# An antibody Fv against a Catenulispora putative anti-sigma regulatory factor

The target was a putative anti-sigma regulatory factor and serine/threonine protein kinase from Catenulispora.

Target sequence: MTQSVEAAPRHSRIRTQRGPSAVLTVPARKDYVVIIRSAVAQLAACAGFTTREISDLRLAVNEACALLVTGQQSTGVIECRADVGAALNDAPGDVLRVTLAAPTGAFDTPDTDGLGWTMMTALVDAVAWAQDGVTARVDLKVRRGVRTG

Starting Fv, numbered sequentially along each chain: VH: DVQLQESGPSLVKPSQTLSLTCSVTGDSISLDSWSWIRKFPGNRLEYMGYVFYTGDTYYNPSLKSRISITRDTSKNQYYLDLNSVTTEDTATYYCANLTFGYWGQGTLVTVSA VL: DIVLTQSPATLSVTPGNSVSLSCRASQSISSLLHWYQQKSHESPRLLIKFASLRASGIPSRFSGSGSGTDFTLSINSVETEDFGMYFCQQSLILPYTFGGGTKLEIK

Modelled complex:
Amino acid sequence: MTQSVEAAPRHSRIRTQRGPSAVLTVPARKDYVVIIRSAVAQLAACAGFTTREISDLRLAVNEACALLVTGQQSTGVIECRADVGAALNDAPGDVLRVTLAAPTGAFDTPDTDGLGWTMMTALVDAVAWAQDGVTARVDLKVRRGVRTG
Amino acid sequence: DVQLQESGPSLVKPSQTLSLTCSVTGDSISLDSWSWIRKFPGNRLEYMGYVFYTGDTYYNPSLKSRISITRDTSKNQYYLDLNSVTTEDTATYYCANLTFGYWGQGTLVTVSA
Amino acid sequence: DIVLTQSPATLSVTPGNSVSLSCRASQSISSLLHWYQQKSHESPRLLIKFASLRASGIPSRFSGSGSGTDFTLSINSVETEDFGMYFCQQSLILPYTFGGGTKLEIK
């Protein structure tokens, strides 16, 4: 199916022990999701993730944000934390984790039967959900160069 | 492969603090969420809490303020401290990463005079 | 806390036959339900995540279904290595909770 992906344009030497990270907050509205998507994609590119991995990550981030935005009515925000973990001795390659958090009602439930959830689980290496009655969180994980297609 | 291994005492006296270490190889604990779970006699499992990669923690309210979960990312280890134990704290203690389904082998801790 | 009720408590089966194990949640948990196998003296092994997705390395004879409050783990053509305990776990609301387990044993 997919052609060999080109290597990312460049690797940063900064990604040896504790890889780069980013934190940003945007309004929990659909028009602001692109800012999260772009920031996460750029971080992944700087960390040497492949074009395929970055494309899949952008789609997964879009769907994760959609889950969090659906419950918002006005002034809520989404906080995005993205972190690249450096490989440990004998560990697999670098891991990018994206955490998206927004306020939620105590009994809101995500639509895990929808195409968005299915897409996220197919596109990245792990998806997690957690909520404590006031905040909902979606975590996405992508391992660099481990998923071959 | 990722491996988790619990270590610590197998016998603790009532009123003491139960302290356990989880050593992780094959993945970095500076990412992900890392949990402690215990299994009581009779096979009931209880989620105790986690430490998140940001350093934030969650503790099960059932443990009230007796529980502390900390980490040392330089050693790739995270820790459980459970204060003021009683015989009701006798259980097999597991460290785990529930996102990927990684569990340690478990360590039986008996609280007895 | 969300209560997960597993049934039956014990299920006896002849190898080669198929079985279904039930897990019911006290409130809707969407599809945030996971299934584990635990054999004697072993750590839990993740089988199914998000109600229906097999974890890496899990044989296709294991499958999960359900959403909301009713969930089923199915094992087609049970093999001798499948005997042991099976637990469900929810990850919608903290604290995460586990079912009481179903023991799968040889008939």

All structures here are predictions, and whether a replacement strengthened, weakened or maintained binding was decided by calculation rather than experiment.

## Round 1: light-chain S30G+L53Q

Light-chain S30G+L53Q ranked better than the starting Fv and became the parent sequence. In CDR-L1, glycine gave up the serine's hydrogen bonds to target P110 and T112. In CDR-L2, leucine had only grazed target T121, whereas glutamine hydrogen-bonded to it. An amide suits a threonine neighbour and may explain the gain, but neither replacement was tested alone.

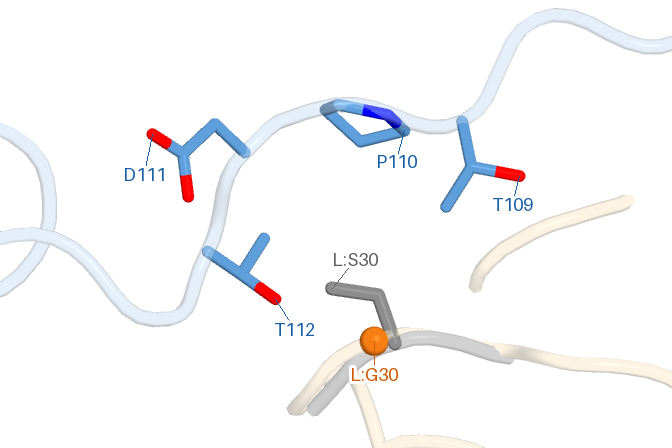
Light-chain S30G beside target T109, P110, D111 and T112, with the old side chain gray, the new one orange and target residues blue. Dashes in these pictures mark polar contacts in a single prediction; the description keeps to bonds found in a majority of the models.

## Round 2: heavy-chain Y53F + light-chain G30F

Heavy-chain Y53F with light-chain G30F ranked far worse, and the complex could not be modelled reliably. In CDR-H2, Y53 had rested against target D83 and R97 and hydrogen-bonded to target D83 and T99. Phenylalanine lacks the hydroxyl for such bonds, and at light-chain 30 it may also have crowded the target loop.

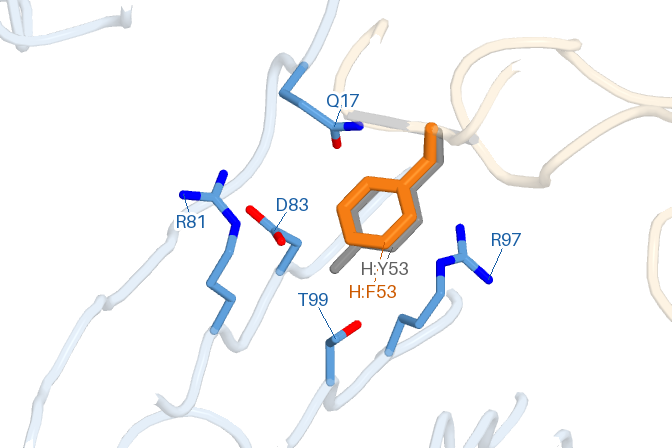
Heavy-chain Y53F, overlaid on the parent's pose, near target D83, R97 and T99.

## Round 3: heavy-chain D27A + light-chain Y96V

Combining heavy-chain D27A with light-chain Y96V also ranked far worse, leaving no trustworthy binding geometry. D27 in CDR-H1 had formed salt bridges with target K141 and R143, and Y96 in CDR-L3 had hydrogen-bonded to the backbone of target W129. Neither small, nonpolar side chain can make those interactions, so either loss could have been responsible.

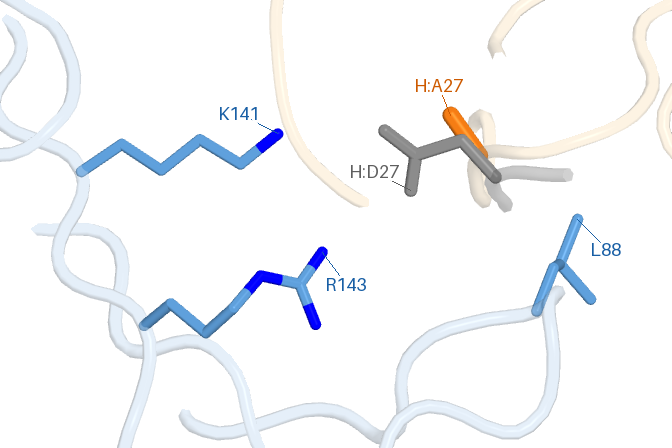
Heavy-chain D27A near target L88, K141 and R143.

## Round 4: light-chain S91G+L92F

Light-chain S91G+L92F ranked about level with the parent sequence and was not kept. Position 91 in CDR-L3 only brushed target W129 either way. F92 preserved the leucine's contacts with target T109 and P110 and its backbone hydrogen bond to W129, while also leaning against W129 and Q131. There was evidently room for a ring, but the pair brought no net benefit.

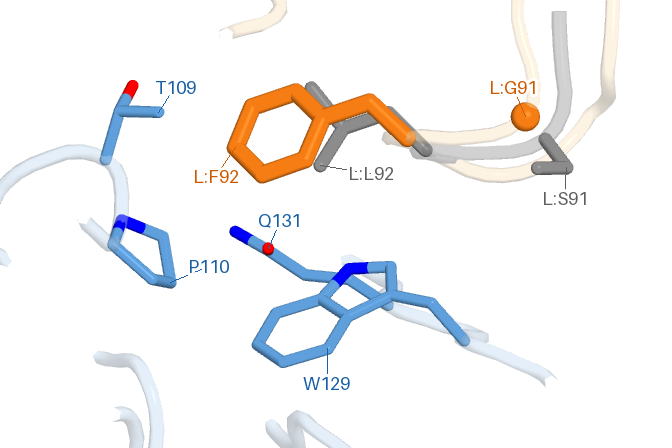
Light-chain S91G+L92F beside target T109, P110, W129 and Q131.

## Round 5: light-chain G30N

Light-chain G30N left the ranking essentially unchanged, so glycine stayed. Asparagine restored a hydrogen bond to the backbone of target P110, and the pose shifted. Together with round 1, this suggested that hydrogen bonding from this position was dispensable.

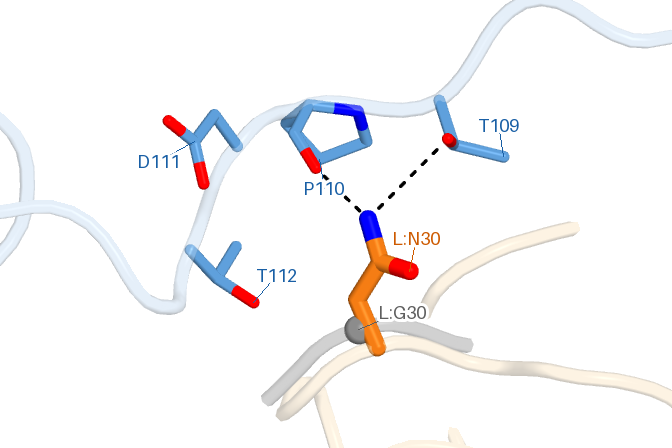
Light-chain G30N beside target T109, P110, D111 and T112.

## Round 6: heavy-chain G26N + light-chain L92D

The pairing of heavy-chain G26N and light-chain L92D ranked far worse, with no dependable model of the complex. G26 in CDR-H1 had hardly reached target L88, while L92 had lain against target T109 and P110. A short carboxylate is a poor substitute against proline, although losing glycine's backbone freedom could equally have hurt.

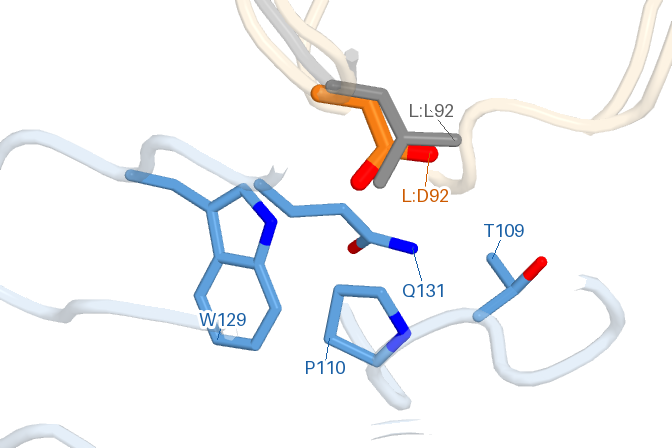
Light-chain L92D, overlaid on the parent's pose, near target T109, P110, W129 and Q131.

## Round 7: heavy-chain S28G

On its own, heavy-chain S28G ranked better and joined the parent sequence. The CDR-H1 serine had made only glancing contact with target L88. With glycine, the pose shifted and the backbone at this position hydrogen-bonded to target K141. Removing the side chain probably let the loop settle where its main chain could meet the lysine.

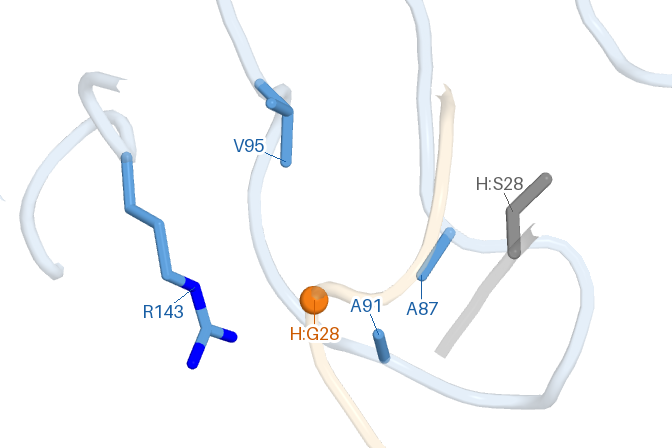
Heavy-chain S28G near target A87, A91, V95 and R143, with the earlier binder overlaid on the new pose.

## Round 8: heavy-chain D27N+S30L

Heavy-chain D27N+S30L ranked worse. D27 was by now only loosely in touch with target R143, as was asparagine. L30 reached much further than serine, contacting target A86, A87 and L88 and making a backbone hydrogen bond to target K141. However, light-chain F50 lost target V127 and light-chain S67 lost its hydrogen bond to target D113, so gains on one side may have been paid for on the other.

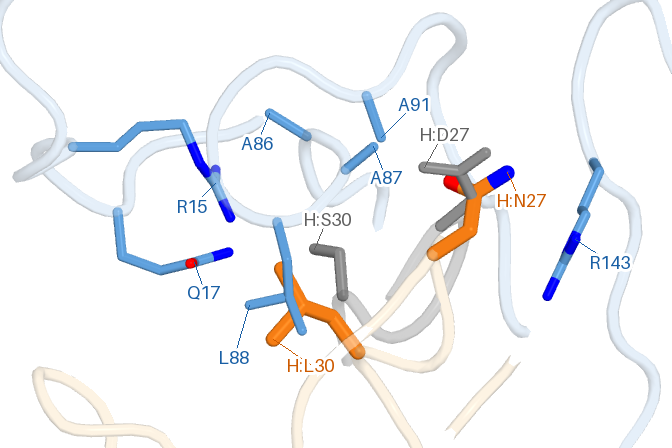
Heavy-chain D27N+S30L near target A86, A87, L88, A91 and R143.

## Round 9: heavy-chain D56N + light-chain F50M

With heavy-chain D56N and light-chain F50M, the design ranked far worse. Position 56 in CDR-H2 had no persistent contact before or after. F50 in CDR-L2 had covered target W117, T121 and V127, but methionine held only W117, and light-chain contacts with target D113 and Q131 also lapsed. A flexible chain probably filled this patch less well than a flat ring.

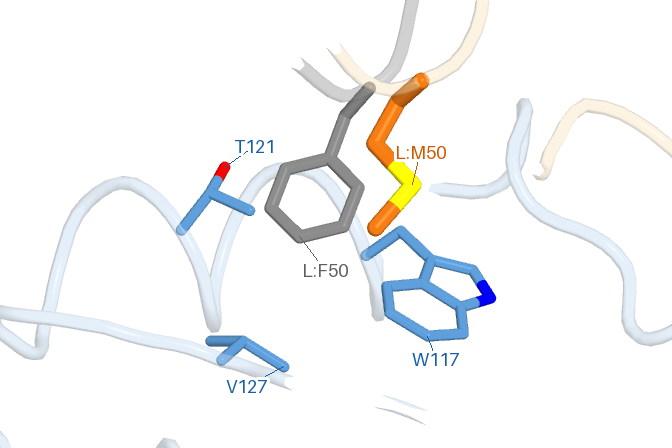
Light-chain F50M beside target W117, T121 and V127.

## Round 10: heavy-chain S30L+Y53Q

Heavy-chain S30L+Y53Q ranked far worse. This time L30 found no lasting partner, and glutamine kept none of the tyrosine's contacts with target D83 and R97. Heavy-chain L31 and D32 lost their hydrogen bond and salt bridge to R97, and heavy-chain F52 lost target T99. The tyrosine may have organized this whole cluster, though it was never replaced alone.

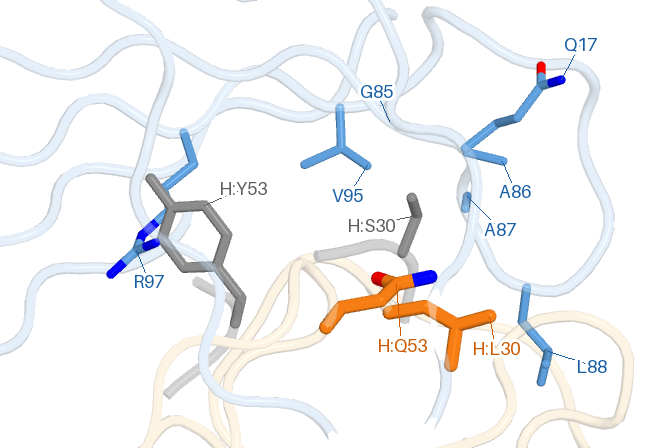
Heavy-chain S30L+Y53Q near target A86, L88, V95 and R97.

## Round 11: light-chain L92R+I93Q

Light-chain L92R+I93Q ranked better, and both replacements entered the parent sequence. R92 kept the contact with target P110 and the backbone hydrogen bond to W129, gave up nonpolar contact with T109 and W129, and added a hydrogen bond to Q131. Arginine's long stem and polar tip plausibly suited this mixed surface. Position 93 stayed marginal.

Elsewhere, heavy-chain D56 gained a salt bridge to target R137 as heavy-chain Y50 lost its bond there. Light-chain S31 added bonds to target T112 and D113, while light-chain S67 released D113. The gain therefore could not be assigned to one contact.

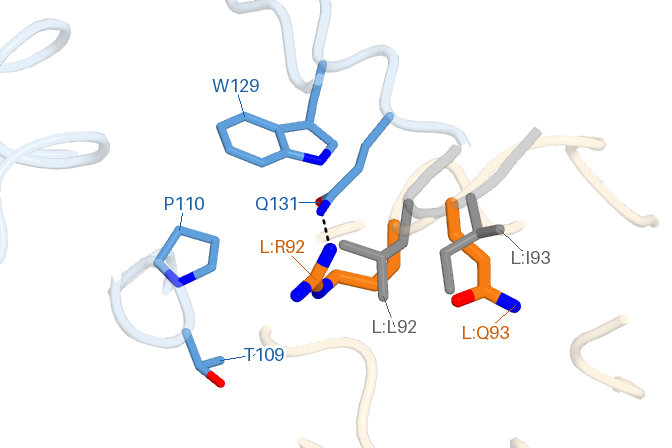
Light-chain L92R+I93Q beside target T109, P110, W129 and Q131.

## Round 12: heavy-chain L31A+T99D

Heavy-chain L31A+T99D ranked far worse. L31 in CDR-H1 had nestled against target D83, V84, G85 and R97, whereas alanine retained only the backbone hydrogen bond to R97. In CDR-H3, aspartate lost the threonine's contact with target A128 and put a charge near a nonpolar spot. The pose moved, and the bonds gained by heavy-chain G28 and D56 disappeared.

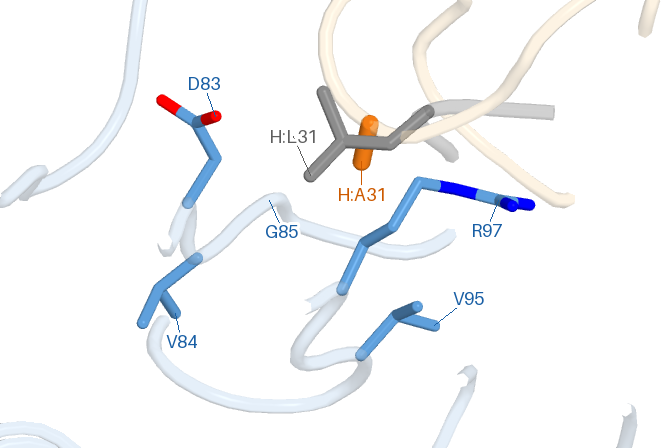
Heavy-chain L31A beside target D83, V84, G85, V95 and R97.

## Round 13: heavy-chain L31K + light-chain F50I

Heavy-chain L31K plus light-chain F50I ranked far worse, and the Fv could not be placed with confidence. Lysine would bring positive charge close to target R97, and isoleucine lacks the broad face that had covered target W117, T121 and V127. Either could have undermined the interface.

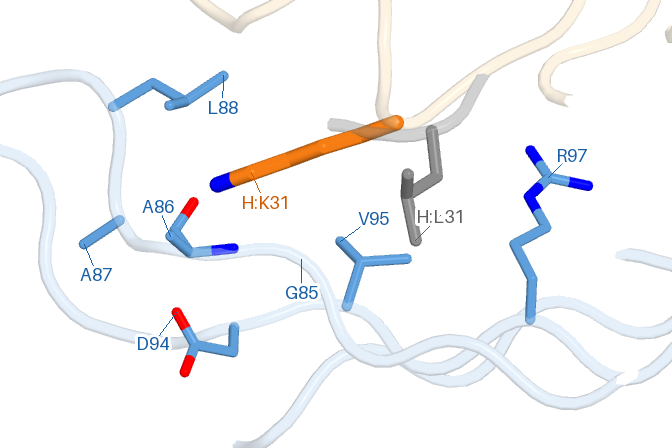
Heavy-chain L31K, overlaid on the parent's pose, near target G85, V95 and R97.

## Round 14: light-chain S31N+F50M

Light-chain S31N+F50M ranked far worse. S31 in CDR-L1 had tied down target T112 and D113 through both side chain and backbone, but asparagine kept only a bond to the T112 backbone. Methionine again missed target V127, the pose shifted, and light-chain R92 left target P110. Serine's small size probably allowed the closer fit.

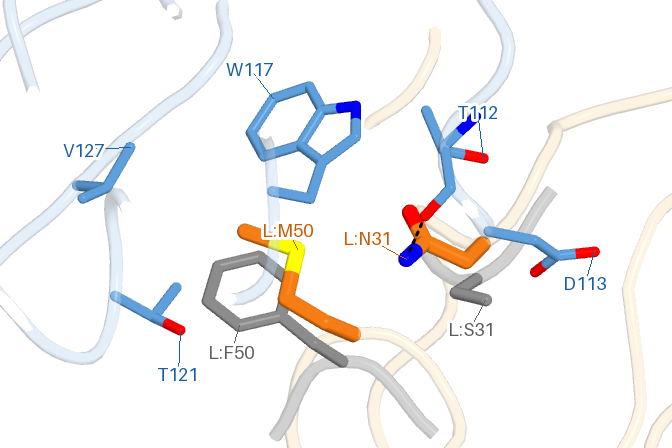
Light-chain S31N+F50M beside target T112, D113, W117, T121 and V127.

## The final design

The round 11 design was the best overall, ranking far better than the start with a confidently predicted interface. It carried heavy-chain S28G and light-chain S30G+L53Q+L92R+I93Q.

Final sequence: VH: DVQLQESGPSLVKPSQTLSLTCSVTGDGISLDSWSWIRKFPGNRLEYMGYVFYTGDTYYNPSLKSRISITRDTSKNQYYLDLNSVTTEDTATYYCANLTFGYWGQGTLVTVSA VL: DIVLTQSPATLSVTPGNSVSLSCRASQSIGSLLHWYQQKSHESPRLLIKFASQRASGIPSRFSGSGSGTDFTLSINSVETEDFGMYFCQQSRQLPYTFGGGTKLEIK

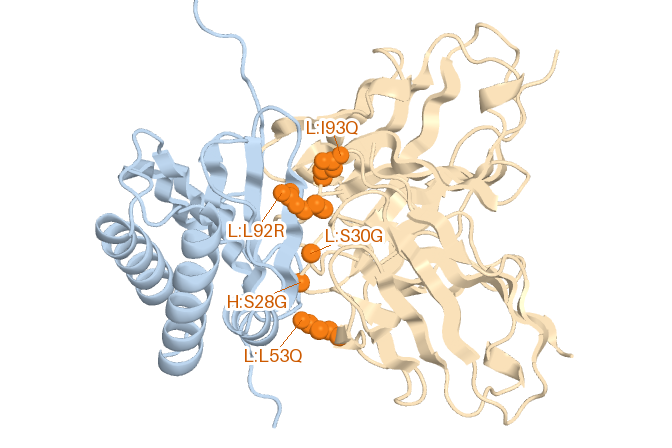
The final complex, with the target pale blue, the binder pale orange and side chains that differ from the start as orange spheres.

## What this target wants

Against the target's strands, the predictions favored nonpolar bulk at heavy-chain 31, aromatics at heavy-chain 52 and 53, and tyrosine's hydroxyl toward target D83 and T99. Aspartates at heavy-chain 32 and 56 paired with target R97, K141 and R137, and glycine at heavy-chain 28 let the backbone reach K141.

On the light chain, they favored a small hydroxyl at 31 for target T112 and D113, an aromatic at 50 over target W117, T121 and V127, and an amide at 53 for T121. Position 92 accepted a large side chain against target P110, faring best as arginine alongside light-chain Q93. Light-chain L94 and Y96 hydrogen-bonded to the target backbone at Q131 and W129.

The predictions argued against replacing light-chain F50 or heavy-chain L31 or Y53, enlarging light-chain S31, putting leucine at heavy-chain 30, or introducing aspartate at light-chain 92 or heavy-chain 99. Each of these warnings came from paired replacements, so the individual blame remains an inference.